The starting design is an antibody Fv modelled against the thiamine biosynthesis protein ThiS from Clostridia, with loops from both its heavy chain (HC) and light chain (LC) lying across the target's strands and adjoining loops.

Target sequence: MITVNGREIDYNTGMTVIDALKAAGESADAMTLVVVDGKLLPCGQPYMEPLADGARIKLLPIISGG

Starting design: VH: EVKLQESGAELVKPGASVKLSCKASGYTAPYYEMDWVKQRPGQGLEWIGNILTGYNIINYNEKFKNKATLTVDTSSSTAYMQLSSLTSDDSAVYYCARLDLPTDPRADTRDHFWGQGTSVTVSS VL: DIVMTQSQKFMSTSVGDRVSITCKASQNIGDDVSWYQQKPGKSPKPLIYWASKRYTGVPDRFTGSRSGTDFTLTISNVQSEDLADYFCEQDNYTTSTFGAGTKLELK

Predicted complex (target, then binder):
Amino acid sequence: MITVNGREIDYNTGMTVIDALKAAGESADAMTLVVVDGKLLPCGQPYMEPLADGARIKLLPIISGG
Amino acid sequence: EVKLQESGAELVKPGASVKLSCKASGYTAPYYEMDWVKQRPGQGLEWIGNILTGYNIINYNEKFKNKATLTVDTSSSTAYMQLSSLTSDDSAVYYCARLDLPTDPRADTRDHFWGQGTSVTVSS
Amino acid sequence: DIVMTQSQKFMSTSVGDRVSITCKASQNIGDDVSWYQQKPGKSPKPLIYWASKRYTGVPDRFTGSRSGTDFTLTISNVQSEDLADYFCEQDNYTTSTFGAGTKLELK
């Protein structure tokens, strides 16, 4: 099981962050921080590494004052 | 070890403003969440807001958006909270709390630190 | 907004017992729950994050669990130093909500 902002998604071996976002109906752009298991992903590069089962993904919009 | 040192107790008059500080020592991580929490005497914990440093993302509890202003000076590792238009309802202990956001994919611990609290007393 | 309800304001126990403190979220929040211990005059001490993970240094007699929107902090083999207030918290980096707290007392 993977979560994206608390929404549960079925885990498949080899699943990436991009795959999980698609399955959750989400997307991330240059104005979105991605946190996986409490760790901040590098900005400016596509994240291609497979997720572990049980990964927790949070999307944080970069919006001042929000 | 990381320590959060909050500023000293404040005795202030109604209508004034106060600026509380929270200084981190013994630390190097560039990204973290700094939260502020209110606790009135004999009451529970109430989240005021946070700032995610490195990206200047600031979130407020709606209840406090016209009461509190959060800032961070990264060069001095100090977070600040200004409380404005003080009333007796603002008399409380105020905590800062820091949650680190590591970028190292091998990090497997969660580091969450709390300050000792700052007492603010608003008296006429 | 998300509400975290701790329905028991006080719970009585004895040293050596097992006690369970409950917290209910008003909506599905996944595992975004933390538990804290607070003793009089002290700042809160983090115990549990992501519903069930212990912070480093927290004794293993403290366990967290989730069933849907119901969250439980269980203290096995209660010690006298465990008498404190306990708070649950929902936190998702952009908002946070605390429960009202549960005071654990000796019978």

Nothing here is measured in a lab: every structure and outcome is a computed prediction. Numbering is sequential along each chain, and residues without an HC or LC label belong to the target.

HC Y55 and I57 cover the hydrophobic L33 and I62, while HC Y31 and T103 rest on L40. In CDR-H3, the backbones of HC P102 and A107 hydrogen-bond to L40 and K39. LC Y93 lies across V35, K58 and L60, and LC W50 against D37, G38 and R56. Salt bridges join LC D31 to R56, LC D32 to K58 and LC R66 to E8.

The first candidate, A to P at HC position 107, is predicted to bind far more weakly. Alanine lies against K39 and bonds to it through the backbone, whereas the proline variant cannot be placed reliably. Proline's ring restricts the backbone and may distort the loop.

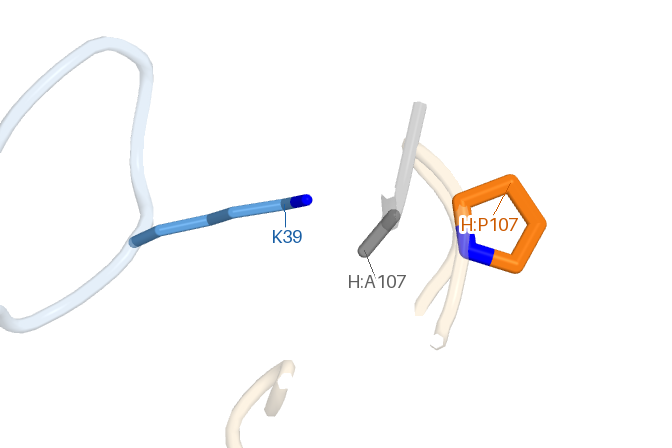
HC A to P at position 107 beside K39, with the old side chain gray, the new one orange and target residues blue. These views use one predicted model apiece and draw its polar contacts as dashes; the text follows the consensus of the predictions, so the two can differ.

With Y to F at HC position 55 and Y to I at LC position 93, predicted binding is essentially unchanged, and the starting design stays. HC F55 keeps L33 and L40 but loses C43 and I62. LC I93 still covers V35, K58 and L60, suggesting that an aromatic ring is optional there.

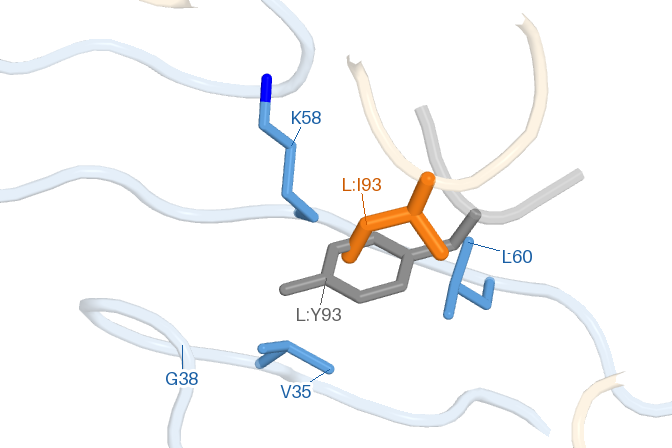
LC Y to I at position 93, with V35, K58 and L60.

Combining D to G at HC position 104 with Y to W at LC position 93 makes the modelled interaction much weaker. HC D104 only grazes K39 beforehand, LC Y93 is well seated, and afterward no dependable binding mode emerges. Glycine may loosen the loop, or tryptophan may crowd its site.

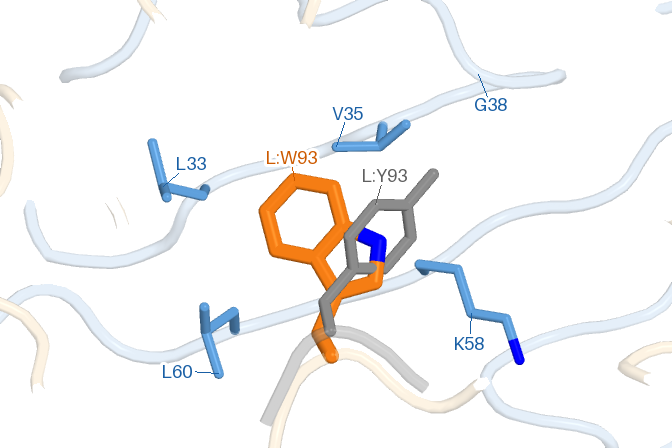
LC Y to W at position 93, near V35, K58 and L60.

Y to H at HC position 55, G to D at LC position 30 and Y to A at LC position 93 yield a far poorer predicted binder. Its placement is uncertain. Both tyrosine replacements reduce hydrophobic surface, and the aspartate adds charge where glycine skimmed G6, so any of them could contribute.

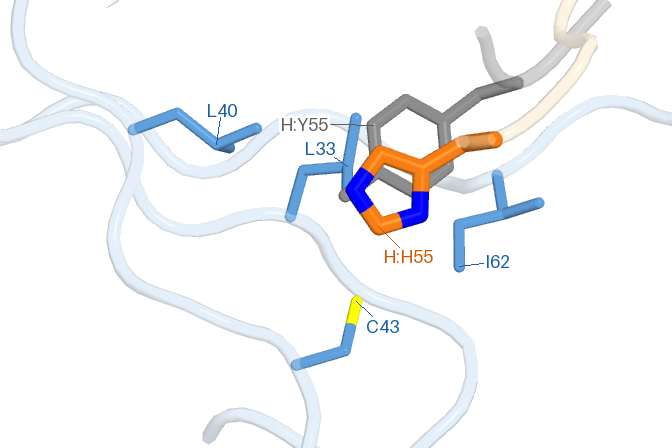
HC Y to H at position 55, with L33, L40, C43 and I62.

P to Q at HC position 105, N to D at LC position 92 and T to Q at LC position 94 are predicted to boost binding, giving the best design so far. Where proline merely brushed K39, HC Q105 hydrogen-bonds to the L40 backbone and contacts Y47. LC Q94 turns a marginal contact with L60 into a steady one, and LC D92 lightly approaches K58 as well as L60. Glutamine's reach plausibly helps, though the mutations share the credit.

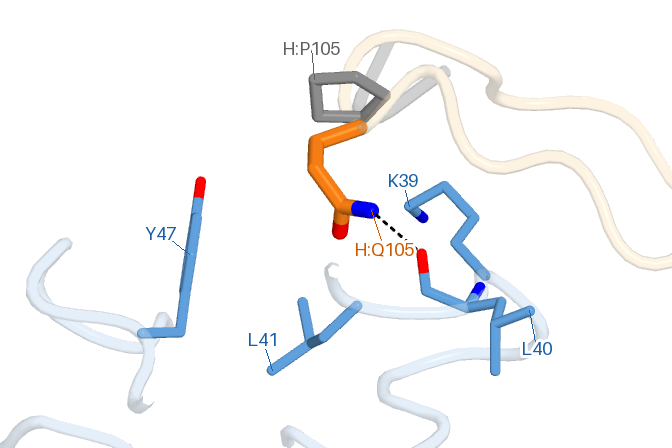
HC P to Q at position 105, with K39, L40 and Y47.

The modelled interface deteriorates with R to Q at HC position 110. Neither residue holds a steady target contact, yet the binder shifts. New contacts form with L33, L41 and G38, while HC P102, T103 and Q105 all release L40. The arginine may support the loop's shape.

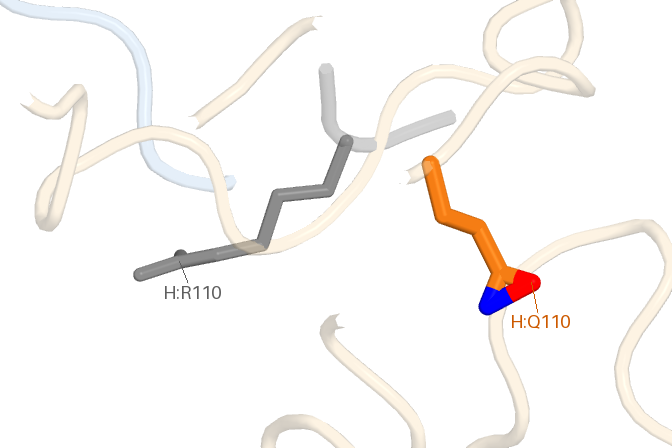
HC R to Q at position 110, with the old binder overlaid on the new pose.

Y to V at HC position 55, D to W at LC position 92 and Q to W at LC position 94 are predicted to diminish binding sharply. The shorter valine loses L40. LC W92 gains a backbone bond to K58 and LC W94 retains L60, but LC Y93 leaves V35 and K58, and a salt bridge from LC D32 to R56 disappears. The bulky rings may displace the tyrosine between them.

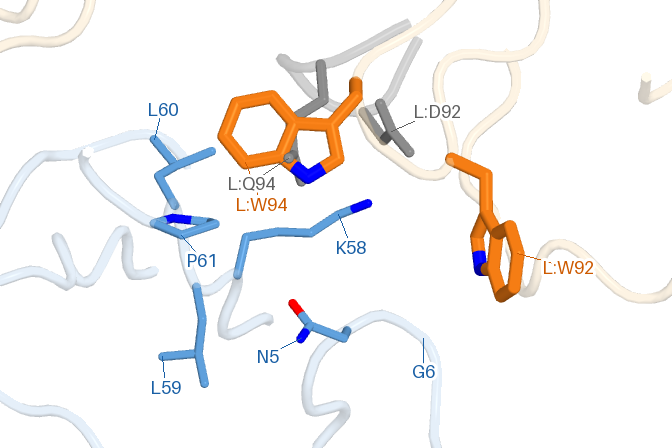
LC D to W at position 92 and Q to W at position 94, near K58, L60 and P61.

D to S at HC position 104 gives a poorer predicted binder. Both residues only skim K39, but HC Q105 loses L40 and Y47, and HC A107 loses its bond to K39. The aspartate seems to organize its neighbors.

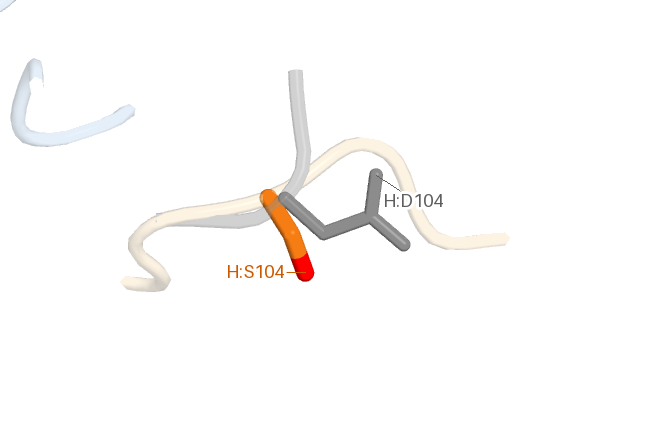
HC D to S at position 104.

After G to A at LC position 30, the design is predicted to bind more tightly and becomes the best design so far. Glycine has no lasting contact here, whereas alanine's methyl group meets G6. Filling this small gap, or stiffening the loop, apparently outweighs losing the contacts of LC D32 with R56 and LC W50 with G38.

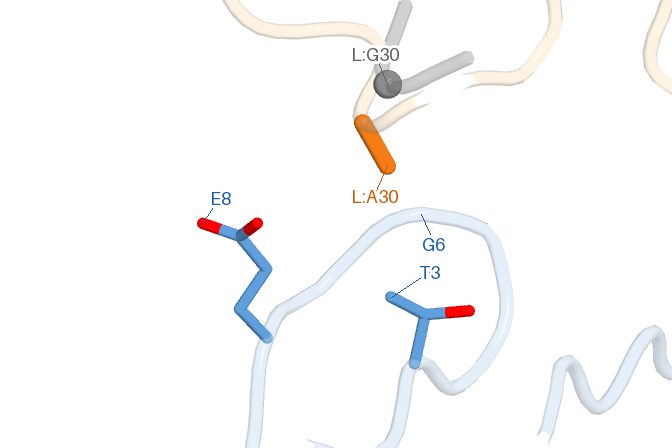
LC G to A at position 30, with T3, G6 and E8.

The modelled interaction gets much weaker with Y to M at HC position 55, D to Y at LC position 31 and Y to F at LC position 93. LC F93 preserves the tyrosine's contacts, but HC M55 loses I62, and the neutral LC Y31 cannot form aspartate's salt bridge to R56.

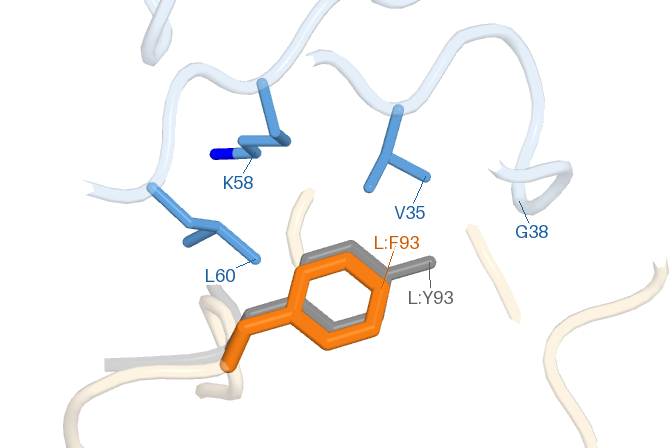
LC Y to F at position 93, with V35, K58 and L60.

Next come D to W at LC position 31, Y to F at LC position 93 and Q to M at LC position 94, and the modelled interface deteriorates greatly. The R56 salt bridge vanishes again, LC F93 keeps its partners, and LC M94 trades L60 for P61. The lost charge pair is a likely cause, although both candidates also share the phenylalanine.

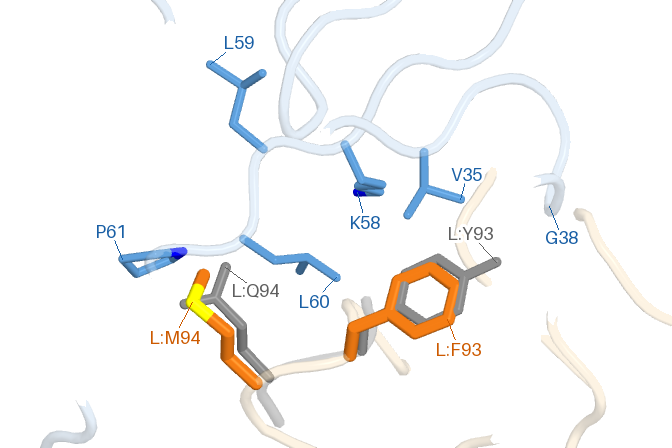
LC Y to F at position 93 and Q to M at position 94, near K58, L60 and P61.

A candidate with N to R at HC position 59, D to N at HC position 100 and T to V at HC position 103 is predicted to bind far more weakly. It finds no reliable orientation. Among the original residues, only HC T103 has a firm contact, with L40, so the contacts leave the cause open.

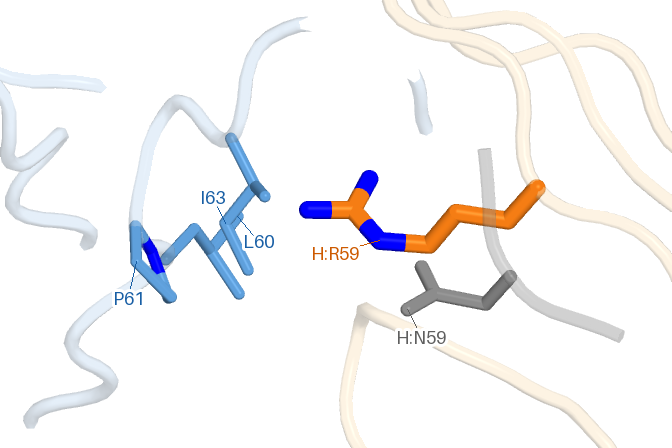
HC N to R at position 59, near L60, P61 and I63.

T to E at HC position 109 leaves predicted binding about level and is not kept. Neither side chain engages the target steadily, so the added charge has no evident partner.

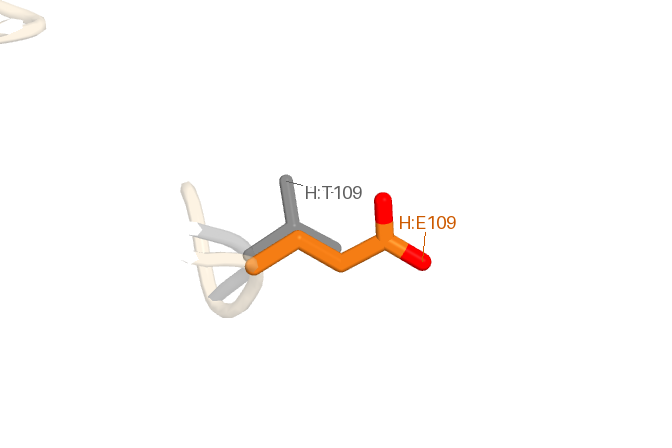
HC T to E at position 109.

Pairing A to D at HC position 107 with W to E at LC position 50 is predicted to diminish binding greatly. HC D107 keeps only the backbone bond to K39. LC E50 bonds to the G38 backbone but gives up tryptophan's contacts with D37 and R56, and LC R66 parts from E8. Glutamate lacks the broad ring and may be repelled by D37.

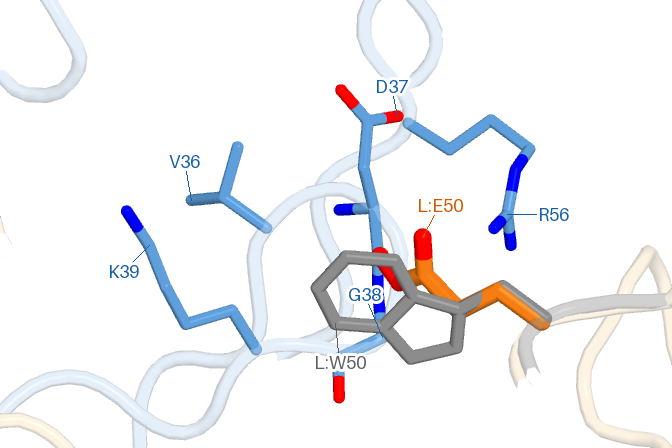
LC W to E at position 50, near D37, G38 and R56, with the old binder overlaid on the new pose.

P to V at HC position 102, A to L at HC position 107 and D to E at LC position 32 make a much poorer predicted binder. HC V102 adds contacts with G38 and K39, HC L107 keeps only the backbone bond to K39, and LC E32 still pairs with K58. Elsewhere, HC I57 leaves L33 and LC D31 sits less closely against R56. These modest changes do not explain so large a drop.

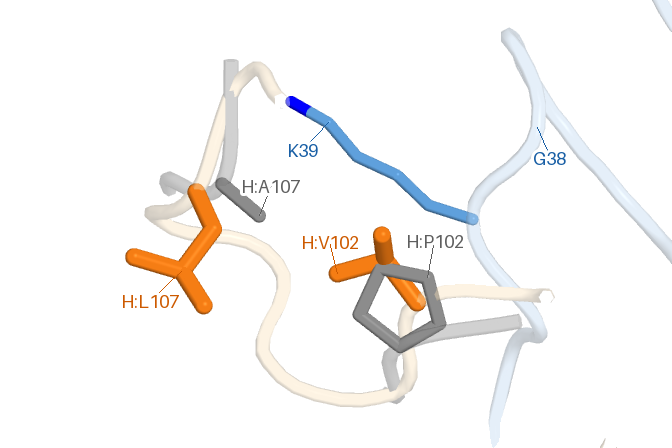
HC P to V at position 102 and A to L at position 107, with G38 and K39.

With A to I at HC position 107 and R to Q at HC position 110, the modelled interaction gets weaker. HC I107 loses alanine's hold on K39, and HC position 110 remains out of contact. Since the glutamine is unfavorable alone, the isoleucine need not be responsible.

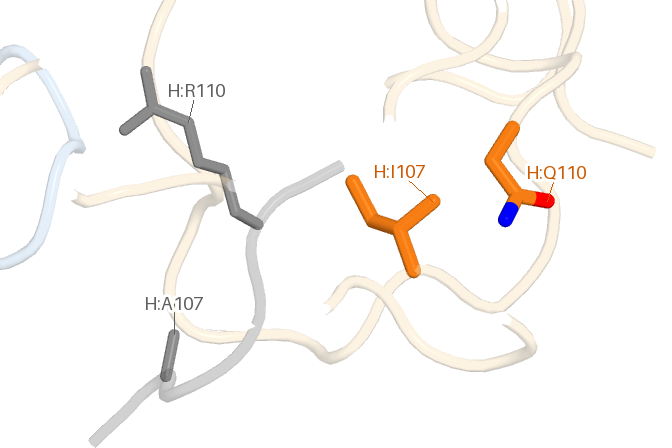
HC A to I at position 107 and R to Q at position 110, with the old binder overlaid on the new pose.

The modelled interface improves with E to F at HC position 33 and A to I at HC position 107, and both are kept. HC I107 retains the backbone bond to K39, and HC F33 grazes L60, where glutamate had no steady contact. HC L101 now settles against V35 and L40, while HC I57 leaves L33. Replacing a charge with a ring may favor this hydrophobic packing, but neither mutation is tested alone.

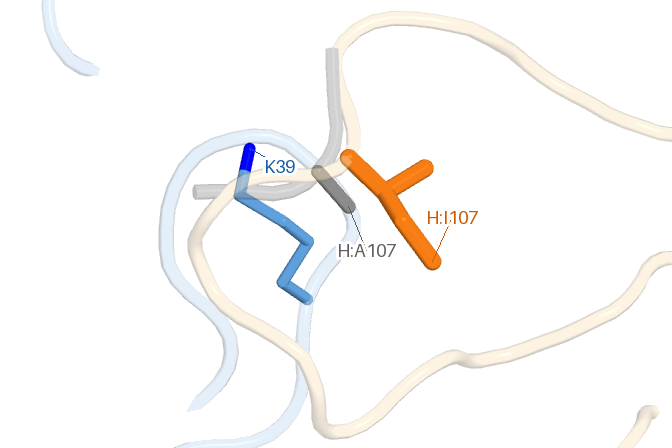
HC A to I at position 107, beside K39.

This last candidate is the best overall, with a confidently modelled interface and far stronger predicted binding than the start. It carries HC F33, Q105 and I107, and LC A30, D92 and Q94.

Final design: VH: EVKLQESGAELVKPGASVKLSCKASGYTAPYYFMDWVKQRPGQGLEWIGNILTGYNIINYNEKFKNKATLTVDTSSSTAYMQLSSLTSDDSAVYYCARLDLPTDQRIDTRDHFWGQGTSVTVSS VL: DIVMTQSQKFMSTSVGDRVSITCKASQNIADDVSWYQQKPGKSPKPLIYWASKRYTGVPDRFTGSRSGTDFTLTISNVQSEDLADYFCEQDDYQTSTFGAGTKLELK

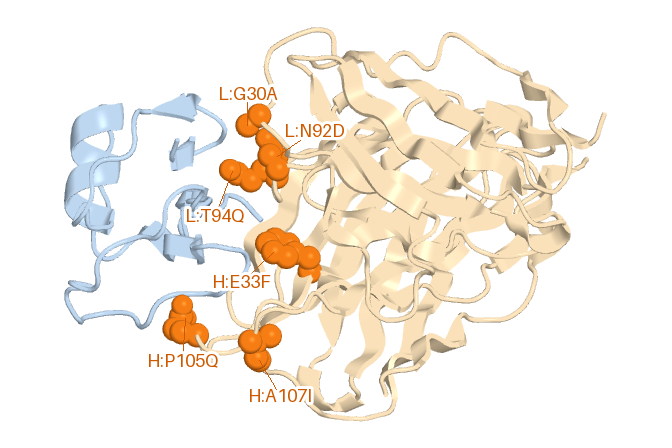
The final complex, with the target pale blue, the binder pale orange and the changed side chains as orange spheres.

The predictions favor hydrophobic cover for L33, V35, L40, L60 and I62, supplied by HC Y31, Y55, I57 and L101 and by LC Y93, where isoleucine also appears tolerable. They favor a CDR-H3 that hydrogen-bonds to K39 and L40 through HC P102, Q105 and I107, with HC D104 and R110 retained as likely supports. On the LC, they favor acids at positions 31 and 32 facing R56 and K58, arginine at 66 facing E8, a broad ring at 50, a small methyl group at 30 and glutamine at 94. They disfavor proline at HC position 107 and, less certainly because the mutations come in groups, aromatics at LC position 31, glutamate at LC position 50 and tryptophans at LC positions 92 to 94.